# Designing a minibinder against a YkuD domain-containing protein

The target is a YkuD domain-containing protein from Chroococcaceae.

Target sequence: MPSIEFYLQLPLNPRLSLIYGYLLIKRRPQDAGIKMLATSGTVGHQCAGSWTRKRRGPLPPSGAIGAHKYTVSTQRLWLPHVKGVEGSFYAIAPFSVQLGSVTRGDFGIHFDANVPGSAGCIVIPQQAHWDLFCQLMQEFRDAGIQQIPLAVYYST

Starting binder sequence: MNTSIFSPEFLAWNKALEEAYARLRGGDFNKWKPLPKEKDKEFMTPEEREIFEKHDPVIMAQFGR

This is the structural model for those sequences.
């Protein structure tokens, strides 16, 4: 069964430049996996606890979404007119979550073609990695796999 | 939250747009800059355009765009 993990280091204080982490994609649990540079959130909003900041913070970590478990859909959506995406998009379920009084949503994985960072999606800045990610997602879908487990881990 | 991104309406809307892009740009979805919606519509069949125009305002509003 394939899996995806997202790792990002979130310091106590925000930085003036974007912080990058990585996606780790495994076709099978025993594989070493494929690492791709990735990030989530916007410059100035990548710090401890920032995932409650609507449209600015990174995707909430797996420990913050209660009983929900993230999955990534292998179905490519074509969203050329959605600002911040402007291309292919792989949705993350649950598509929104409640974080106290704040609802965060519109989660997915897409290419980071314009302004570095995101409003909460996991974005891949390197074209070669994005091409490979799309190829892997199609490979999984062709094998009949519609949803892939995603775990989101933040460290300080 | 509305799970509309996998509803039959959303998927039909997205398929119409995807097919138009395939006709317009040869299907290289990873490298294209977006064009104005009016250009995309030129490459839709009449049925696809009807589906697209029916759903596009609601779907775009859901993305806060």
């Amino acid at each position: 069964m394939p899996s995806i993990e997202f790792y990002l280091q979130l310091p106590l204080n925000p930085r003036l430049s974007l912080i990058y982490g990585y996606l780790l994609i495994k076709r099978r649990p025993q594989d070493a996996g494929i690492k791709m540079l990735a990030t989530s959130g916007t410059v100035g909003h990548q710090c401890a606890g920032s995932w409650t900041r609507k449209r600015r913070g990174p995707l909430p970590p797996s420990g913050a979404i209660g009983a929900h478990k993230y999955t990534v859909s292998t179905q490519r959506l074509w969203l050329p007119h959605v600002k911040g995406v402007e291309g292919s998009f792989y949705a993350i379920a649950p598509f929104s979550v409640q974080l106290g009084s704040v609802t965060r949503g519109d989660f997915g994985i897409h290419f980071d073609a314009n302004v570095p960072g995101s409003a909460g999606c996991i974005v891949i800045p390197q074209q070669a990695h994005w091409d490979l990610f799309c190829q892997l997602m199609q490979e999984f879908r062709d094998a009949g796999i519609q949803q892939i487990p995603l775990a989101v881990y933040y460290s300080t | 939250m509305n799970t509309s991104i996998f509803s039959p309406e959303f998927l039909a809307w997205n398929k119409a747009l995807e097919e138009a892009y395939a006709r317009l740009r040869g299907g290289d979805f990873n490298k294209w800059k977006p064009l104005p919606k009016e250009k995309d519509k030129e490459f839709m069949t009449p049925e696809e355009r009807e589906i697209f125009e029916k759903h596009d305002p609601v779907i775009m509003a859901q993305f806060g765009r």

Every structure and binding outcome here is computed; none has been measured.

## F6Y and Y21N

What's the predicted binding outcome of F6Y with Y21N? A large reduction from the starting design.

The binder's Phe6, in a loop, rests against target Ser73 and Ala91, while its Tyr21, in helix 1, covers target Trp78 and Pro80. The variant adds a hydroxyl to one ring and replaces the other with a small amide, and it cannot be placed reliably on the target. Either substitution could spoil the packing.

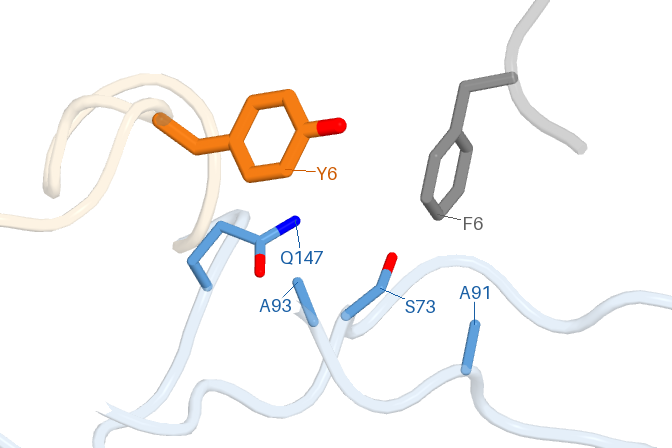
F6Y overlaid on the earlier pose near target Ser73 and Ala91, with the old side chain gray, the new one orange and target residues blue. Only one of the repeated predictions is pictured each time, with dashes for its possible hydrogen bonds; the discussion ignores those that don't recur across predictions.

## L11V, L17Q and D40N

Is the L11V, L17Q and D40N variant predicted to bind more strongly? No, it appears to bind far more weakly.

In the starting binder's helix 1, Leu11 grazes target Leu77 and Leu17 lies against target Pro80. In helix 2, Asp40 hydrogen-bonds to target His81. The variant has no dependable binding position. Putting polar glutamine against the proline ring is a plausible cost, though the substitutions are not tested separately.

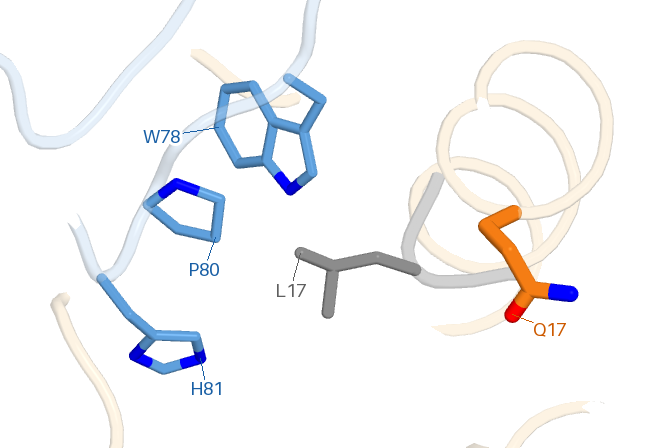
L17Q overlaid on the earlier pose, with target Trp78, Pro80 and His81.

## N14L and A22K

What's the predicted effect of N14L and A22K on binding? Negative, and strongly so.

Binder Asn14, in helix 1, nestles against target Leu77 and Trp78 and hydrogen-bonds to the Trp78 backbone. Leucine is similar in size, but its side chain cannot make that bond. No convincing complex emerges, and since binder Ala22 has no lasting target contact, N14L is the likelier cause.

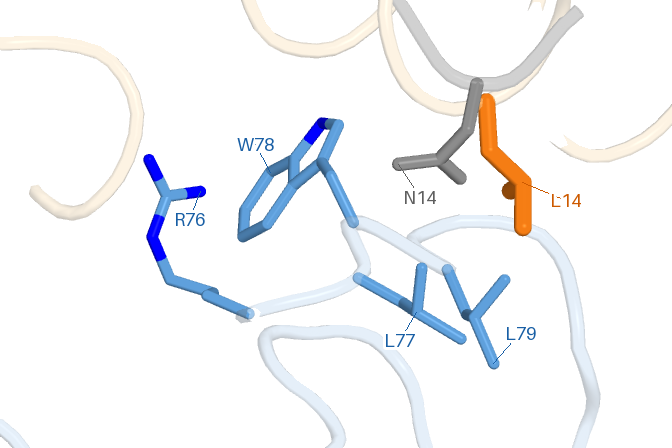
N14L overlaid on the earlier pose, beside target Leu77 and Trp78.

## N14R, N30F and F63D

Do N14R, N30F and F63D make this a better binder? No, the prediction is a much worse one.

Bulky arginine replaces the binder's backbone-bonding Asn14. Phenylalanine replaces its loop residue Asn30, which contacts target Trp130 and Cys134 and bonds through its own backbone to target Gln127. In helix 3, aspartate puts a charge where Phe63 meets the target's nonpolar Leu79 and Val82. Any of these might explain why the variant cannot be confidently positioned.

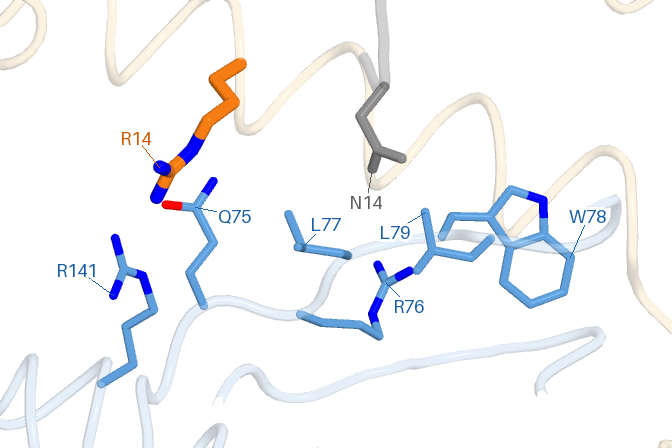
N14R overlaid on the earlier pose, near target Arg76, Leu77 and Trp78.

## L11F, N30S and R65L

Can you tell whether L11F, N30S and R65L damage the interface? Yes, binding is expected to suffer.

Binder Phe11 engages target Leu77 more fully than leucine does, but Ser30 gives up the contacts with target Gln127, Trp130 and Cys134. At the binder's end, Leu65 only brushes the target. The binder shifts, gaining hydrogen bonds to target Asp106 while losing packing against target Phe95, Glu86 and Val82, apparently a poor trade. The starting design remains the best design so far.

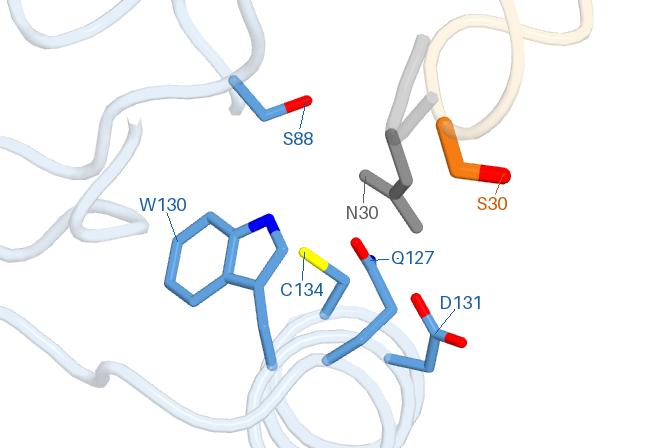
N30S with target Gln127, Trp130 and Cys134.

## F29R and Q62E

What happens to predicted binding with F29R and Q62E? It improves, and this variant becomes the best design so far.

The binder's loop residue Phe29 lies against target Arg76 and Trp78. Arg29 keeps only the Arg76 contact and brings like charges together. In helix 3, Glu62 loses the glutamine's faint contact with target Asp106, while binder Asp40 gains packing against target His81. Arginines can stack despite their charge, but these contacts do not clearly explain the gain.

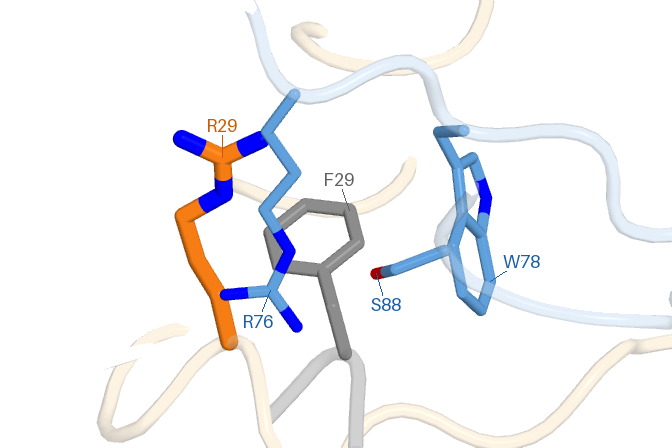
F29R with target Arg76 and Trp78.

## D40V

Is the D40V variant predicted to bind the target more strongly? Yes, it appears to, and Val40 is carried forward.

Binder Asp40 touches and hydrogen-bonds to target His81, whereas valine makes no persistent target contact. His81 instead bonds to the backbone of binder Leu35. Binder Arg29 also gains a hydrogen bond to the target's Arg76 backbone, and binder Asn2 gains one to target Ser96. The benefit may be indirect, with removal of the aspartate letting the neighboring loop settle.

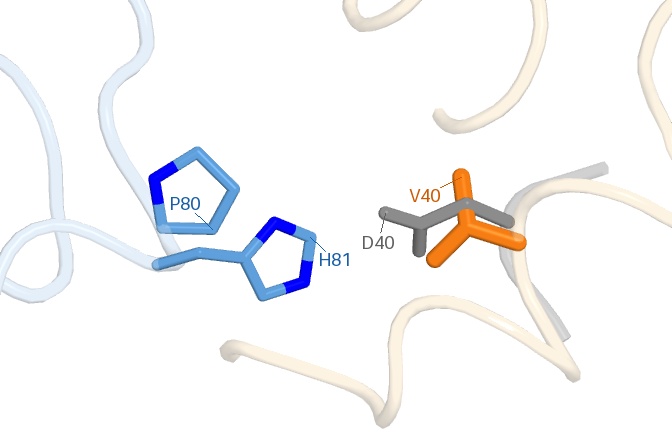
D40V with target Pro80 and His81.

## L35R and P36A

How do L35R and P36A affect predicted binding? Negatively, by a wide margin.

In the binder's loop, Leu35 makes the backbone bond to target His81, which Pro36 lightly touches. Arginine could in principle keep a backbone bond, yet the variant has no reliable placement. The added charge or the loss of proline's rigidity may disturb the loop's shape.

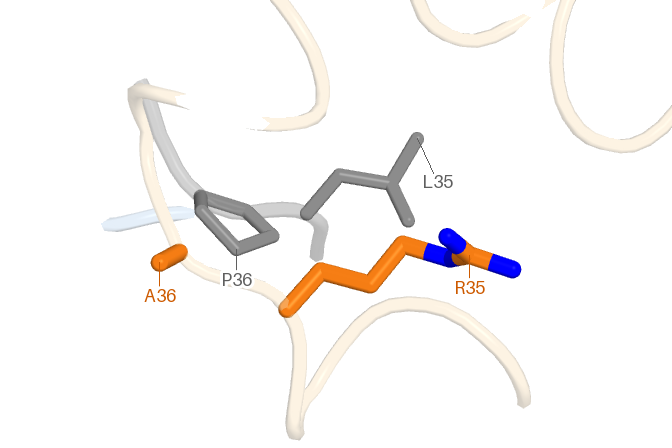
L35R and P36A, with no target residue near enough to draw.

## R29H, F63A and R65A

Do R29H, F63A and R65A improve this binder? No, it is predicted to be far worse.

Binder His29 loses the arginine's hold on target Arg76. Binder Phe63, by now set against target Leu79, Val82, Phe95 and Asp106, shrinks to an alanine with only glancing contacts. The binder shifts, and its Ala65 backbone bonds to target Arg104 and Gly105. Those new bonds seem unable to compensate for the losses.

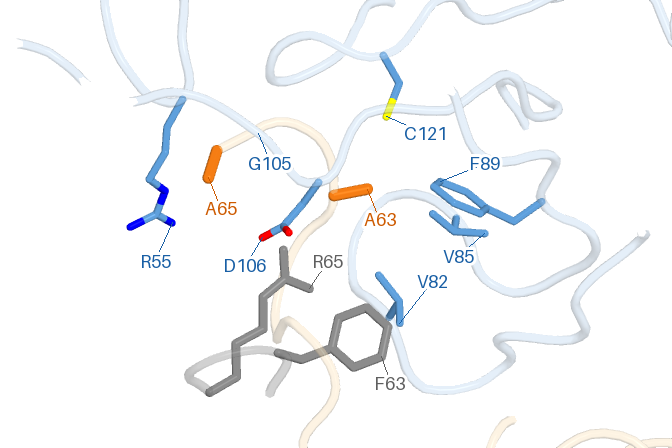
F63A and R65A, with the old binder overlaid on the new pose, near target Val82, Gly105 and Asp106.

## W13Y, K33V and P34V

Would you expect W13Y, K33V and P34V to damage the interface? Yes, predicted binding suffers badly.

In helix 1, the smaller Tyr13 loses the tryptophan's contact with target Leu79. In the binder's loop, Val33 loses a slight contact with target Trp78, and Val34 only skims target Pro80 and His81, where proline fits against Pro80 and Glu86. Thinner packing in both regions probably contributes.

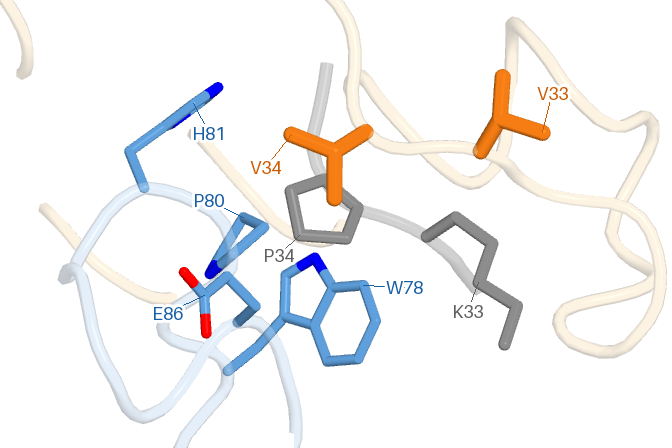
P34V and K33V with target Trp78, Pro80, His81 and Glu86.

## N14F and Y21S

What's the computed binding outcome of N14F and Y21S? A steep reduction.

Binder Phe14 cannot reproduce asparagine's hydrogen bond to the target's Trp78 backbone, and Ser21 lacks a ring to cover target Trp78 and Pro80. No trustworthy complex results. Every variant altering either position fares poorly, which suggests both matter, although neither is changed alone.

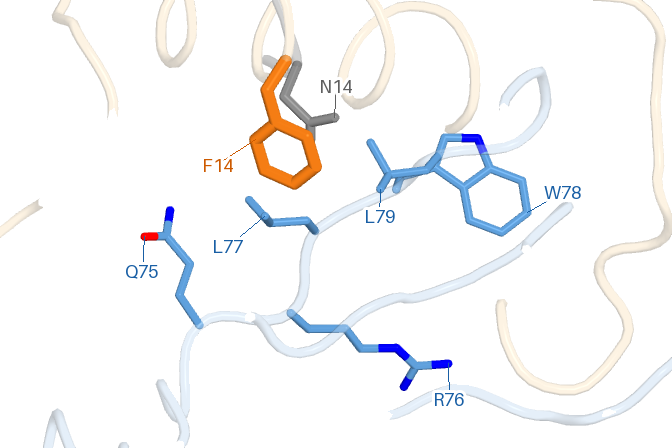
N14F overlaid on the earlier pose, near target Leu77 and Trp78.

## A22K, F43K and E62H

Is the A22K, F43K and E62H variant predicted to bind more strongly? Yes, and all three substitutions enter the best design so far.

Binder His62 sits against target Asp106 and hydrogen-bonds to it, where the similarly charged glutamate hardly makes contact. Binder positions 22 and 43, in helices 1 and 2, have no stable target contact before or after. Histidine offers the most visible explanation, but this variant cannot assign the credit.

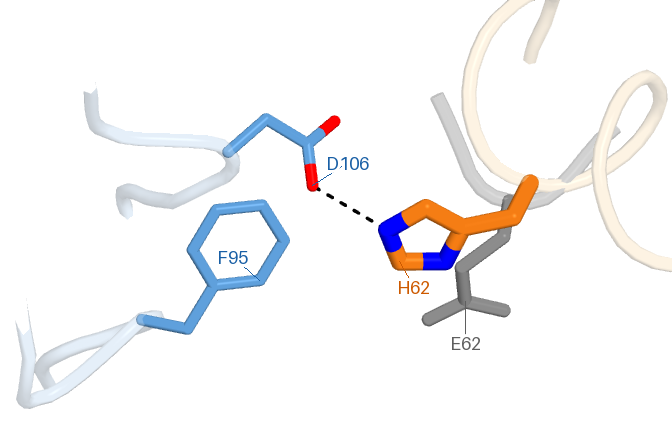
E62H with target Phe95 and Asp106.

## R29F and V40D

What's the modelled effect of R29F and V40D on binding, in brief? Strongly negative.

Both restore starting residues. Binder Phe29 contacts target Trp78 but gives up the bond to the Arg76 backbone, and binder Asp40 does not recover its bond to target His81. The binder shifts, and its Leu35 loses the backbone bond to that histidine too. This supports keeping Arg29 and Val40 together.

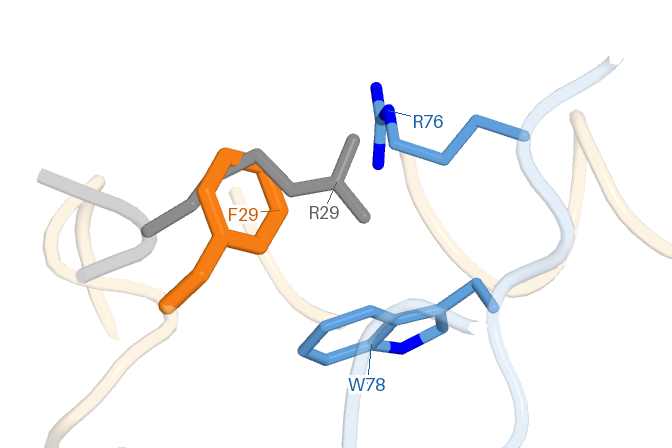
R29F, with the old binder overlaid on the new pose, beside target Arg76 and Trp78.

## H62E

Does H62E make this a better binder? No, it is predicted to be about the same, so His62 stays.

Binder Glu62 loses the hydrogen bond to target Asp106, while binder Phe63 regains contact with target Leu79. The histidine's bond therefore looks dispensable. The earlier gain may owe something to the binder's Lys22 or Lys43, though their contacts do not show why.

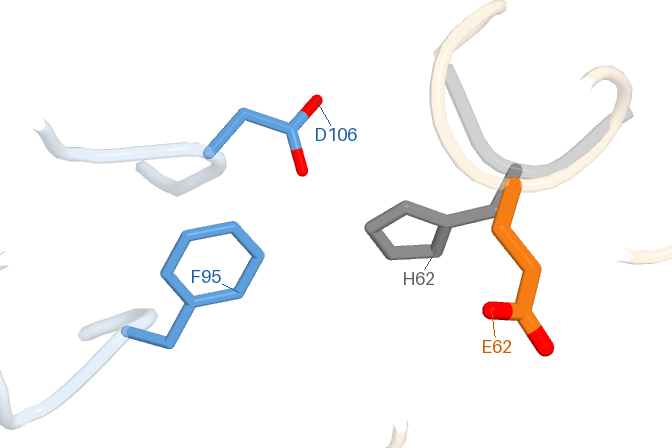
H62E with target Phe95 and Asp106.

## E53D

Can you say whether E53D harms the interface? No harm is apparent, as predicted binding holds about level.

The substitution shortens a side chain in the binder's helix 3 and keeps its charge. Neither version engages the target consistently, which probably explains the tolerance. The best design so far keeps Glu53.

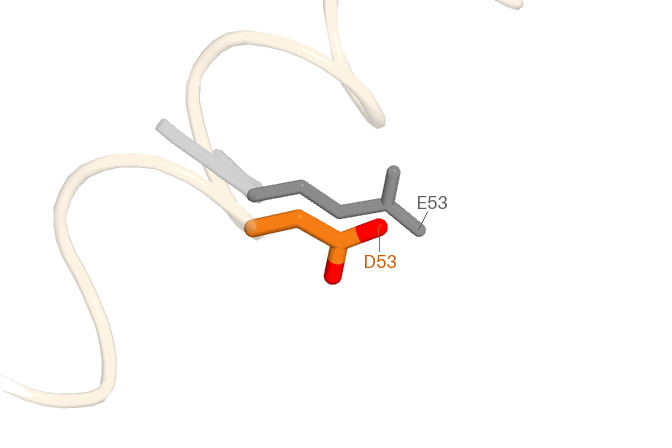
E53D, with no target residue within drawing range.

## P34E

What's the predicted binding outcome of P34E? A large reduction.

Binder Pro34 fits against target Pro80 and Glu86. Glutamate contacts target His81 instead, and binder Arg29 loses its bond to the target's Arg76 backbone. Proline's compact, rigid ring probably both fills this site and shapes the loop, consistent with the poor Val34 variant. A negative charge near target Glu86 may add to the cost.

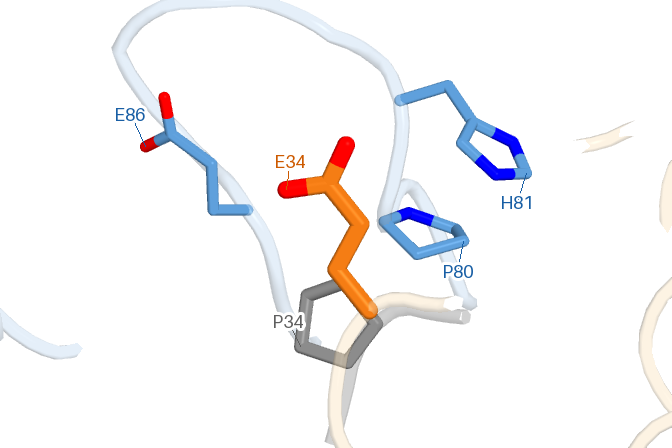
P34E with target Pro80, His81 and Glu86.

## F10Y

Is the F10Y variant predicted to bind more strongly? No, it appears to bind much more weakly.

Binder Phe10, in helix 1, presses against target Leu77, whereas tyrosine makes only marginal contact with target Leu77 and Leu79. The sole difference is a hydroxyl, which may be too bulky or too polar to sit beside these leucines.

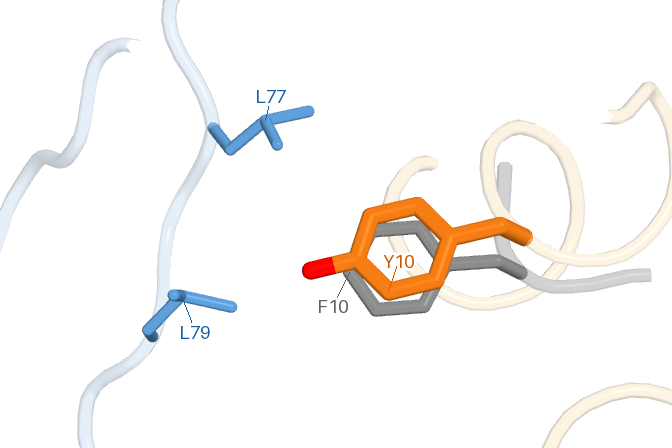
F10Y with target Leu77 and Leu79.

## The resulting design

The best design overall carries A22K, F29R, D40V, F43K and Q62H relative to the start. It is predicted to bind far better than the starting design, with a confidently modelled interface.

Final binder sequence: MNTSIFSPEFLAWNKALEEAYKRLRGGDRNKWKPLPKEKVKEKMTPEEREIFEKHDPVIMAHFGR

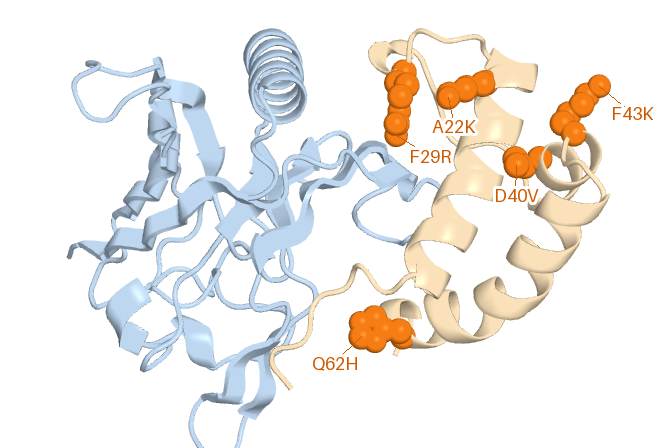
The whole final complex, with the target pale blue, the binder pale orange and side chains that differ from the start as orange spheres.

## What this target wants from a binder

The predictions favor close, largely nonpolar coverage of the target from Leu77 to Pro80. The binder's helix 1 supplies it through aromatic Phe10, Trp13 and Tyr21 and aliphatic Leu17, while the small amide of Asn14 bonds to the target's Trp78 backbone. In helix 3, they favor a large ring at position 63 against target Val82 and Phe95. Of these binder residues, only Phe10 is tested alone.

In the binder's central loop, the predictions favor arginine at 29 reaching the target's Arg76 backbone, proline at 34 against target Pro80 and Glu86, and a backbone bond from 35 to target His81. Valine at binder position 40 does better than aspartate, apparently by helping this arrangement. Binder positions 53 and 62 tolerate the single substitutions tried.

The changes to avoid, by these predictions, are adding a hydroxyl to binder Phe10 and replacing its Pro34. The combined variants also argue against removing the amide at binder position 14, shrinking the contacting rings, making nonpolar contacts polar, or altering the binder's Leu35 and Pro36 together.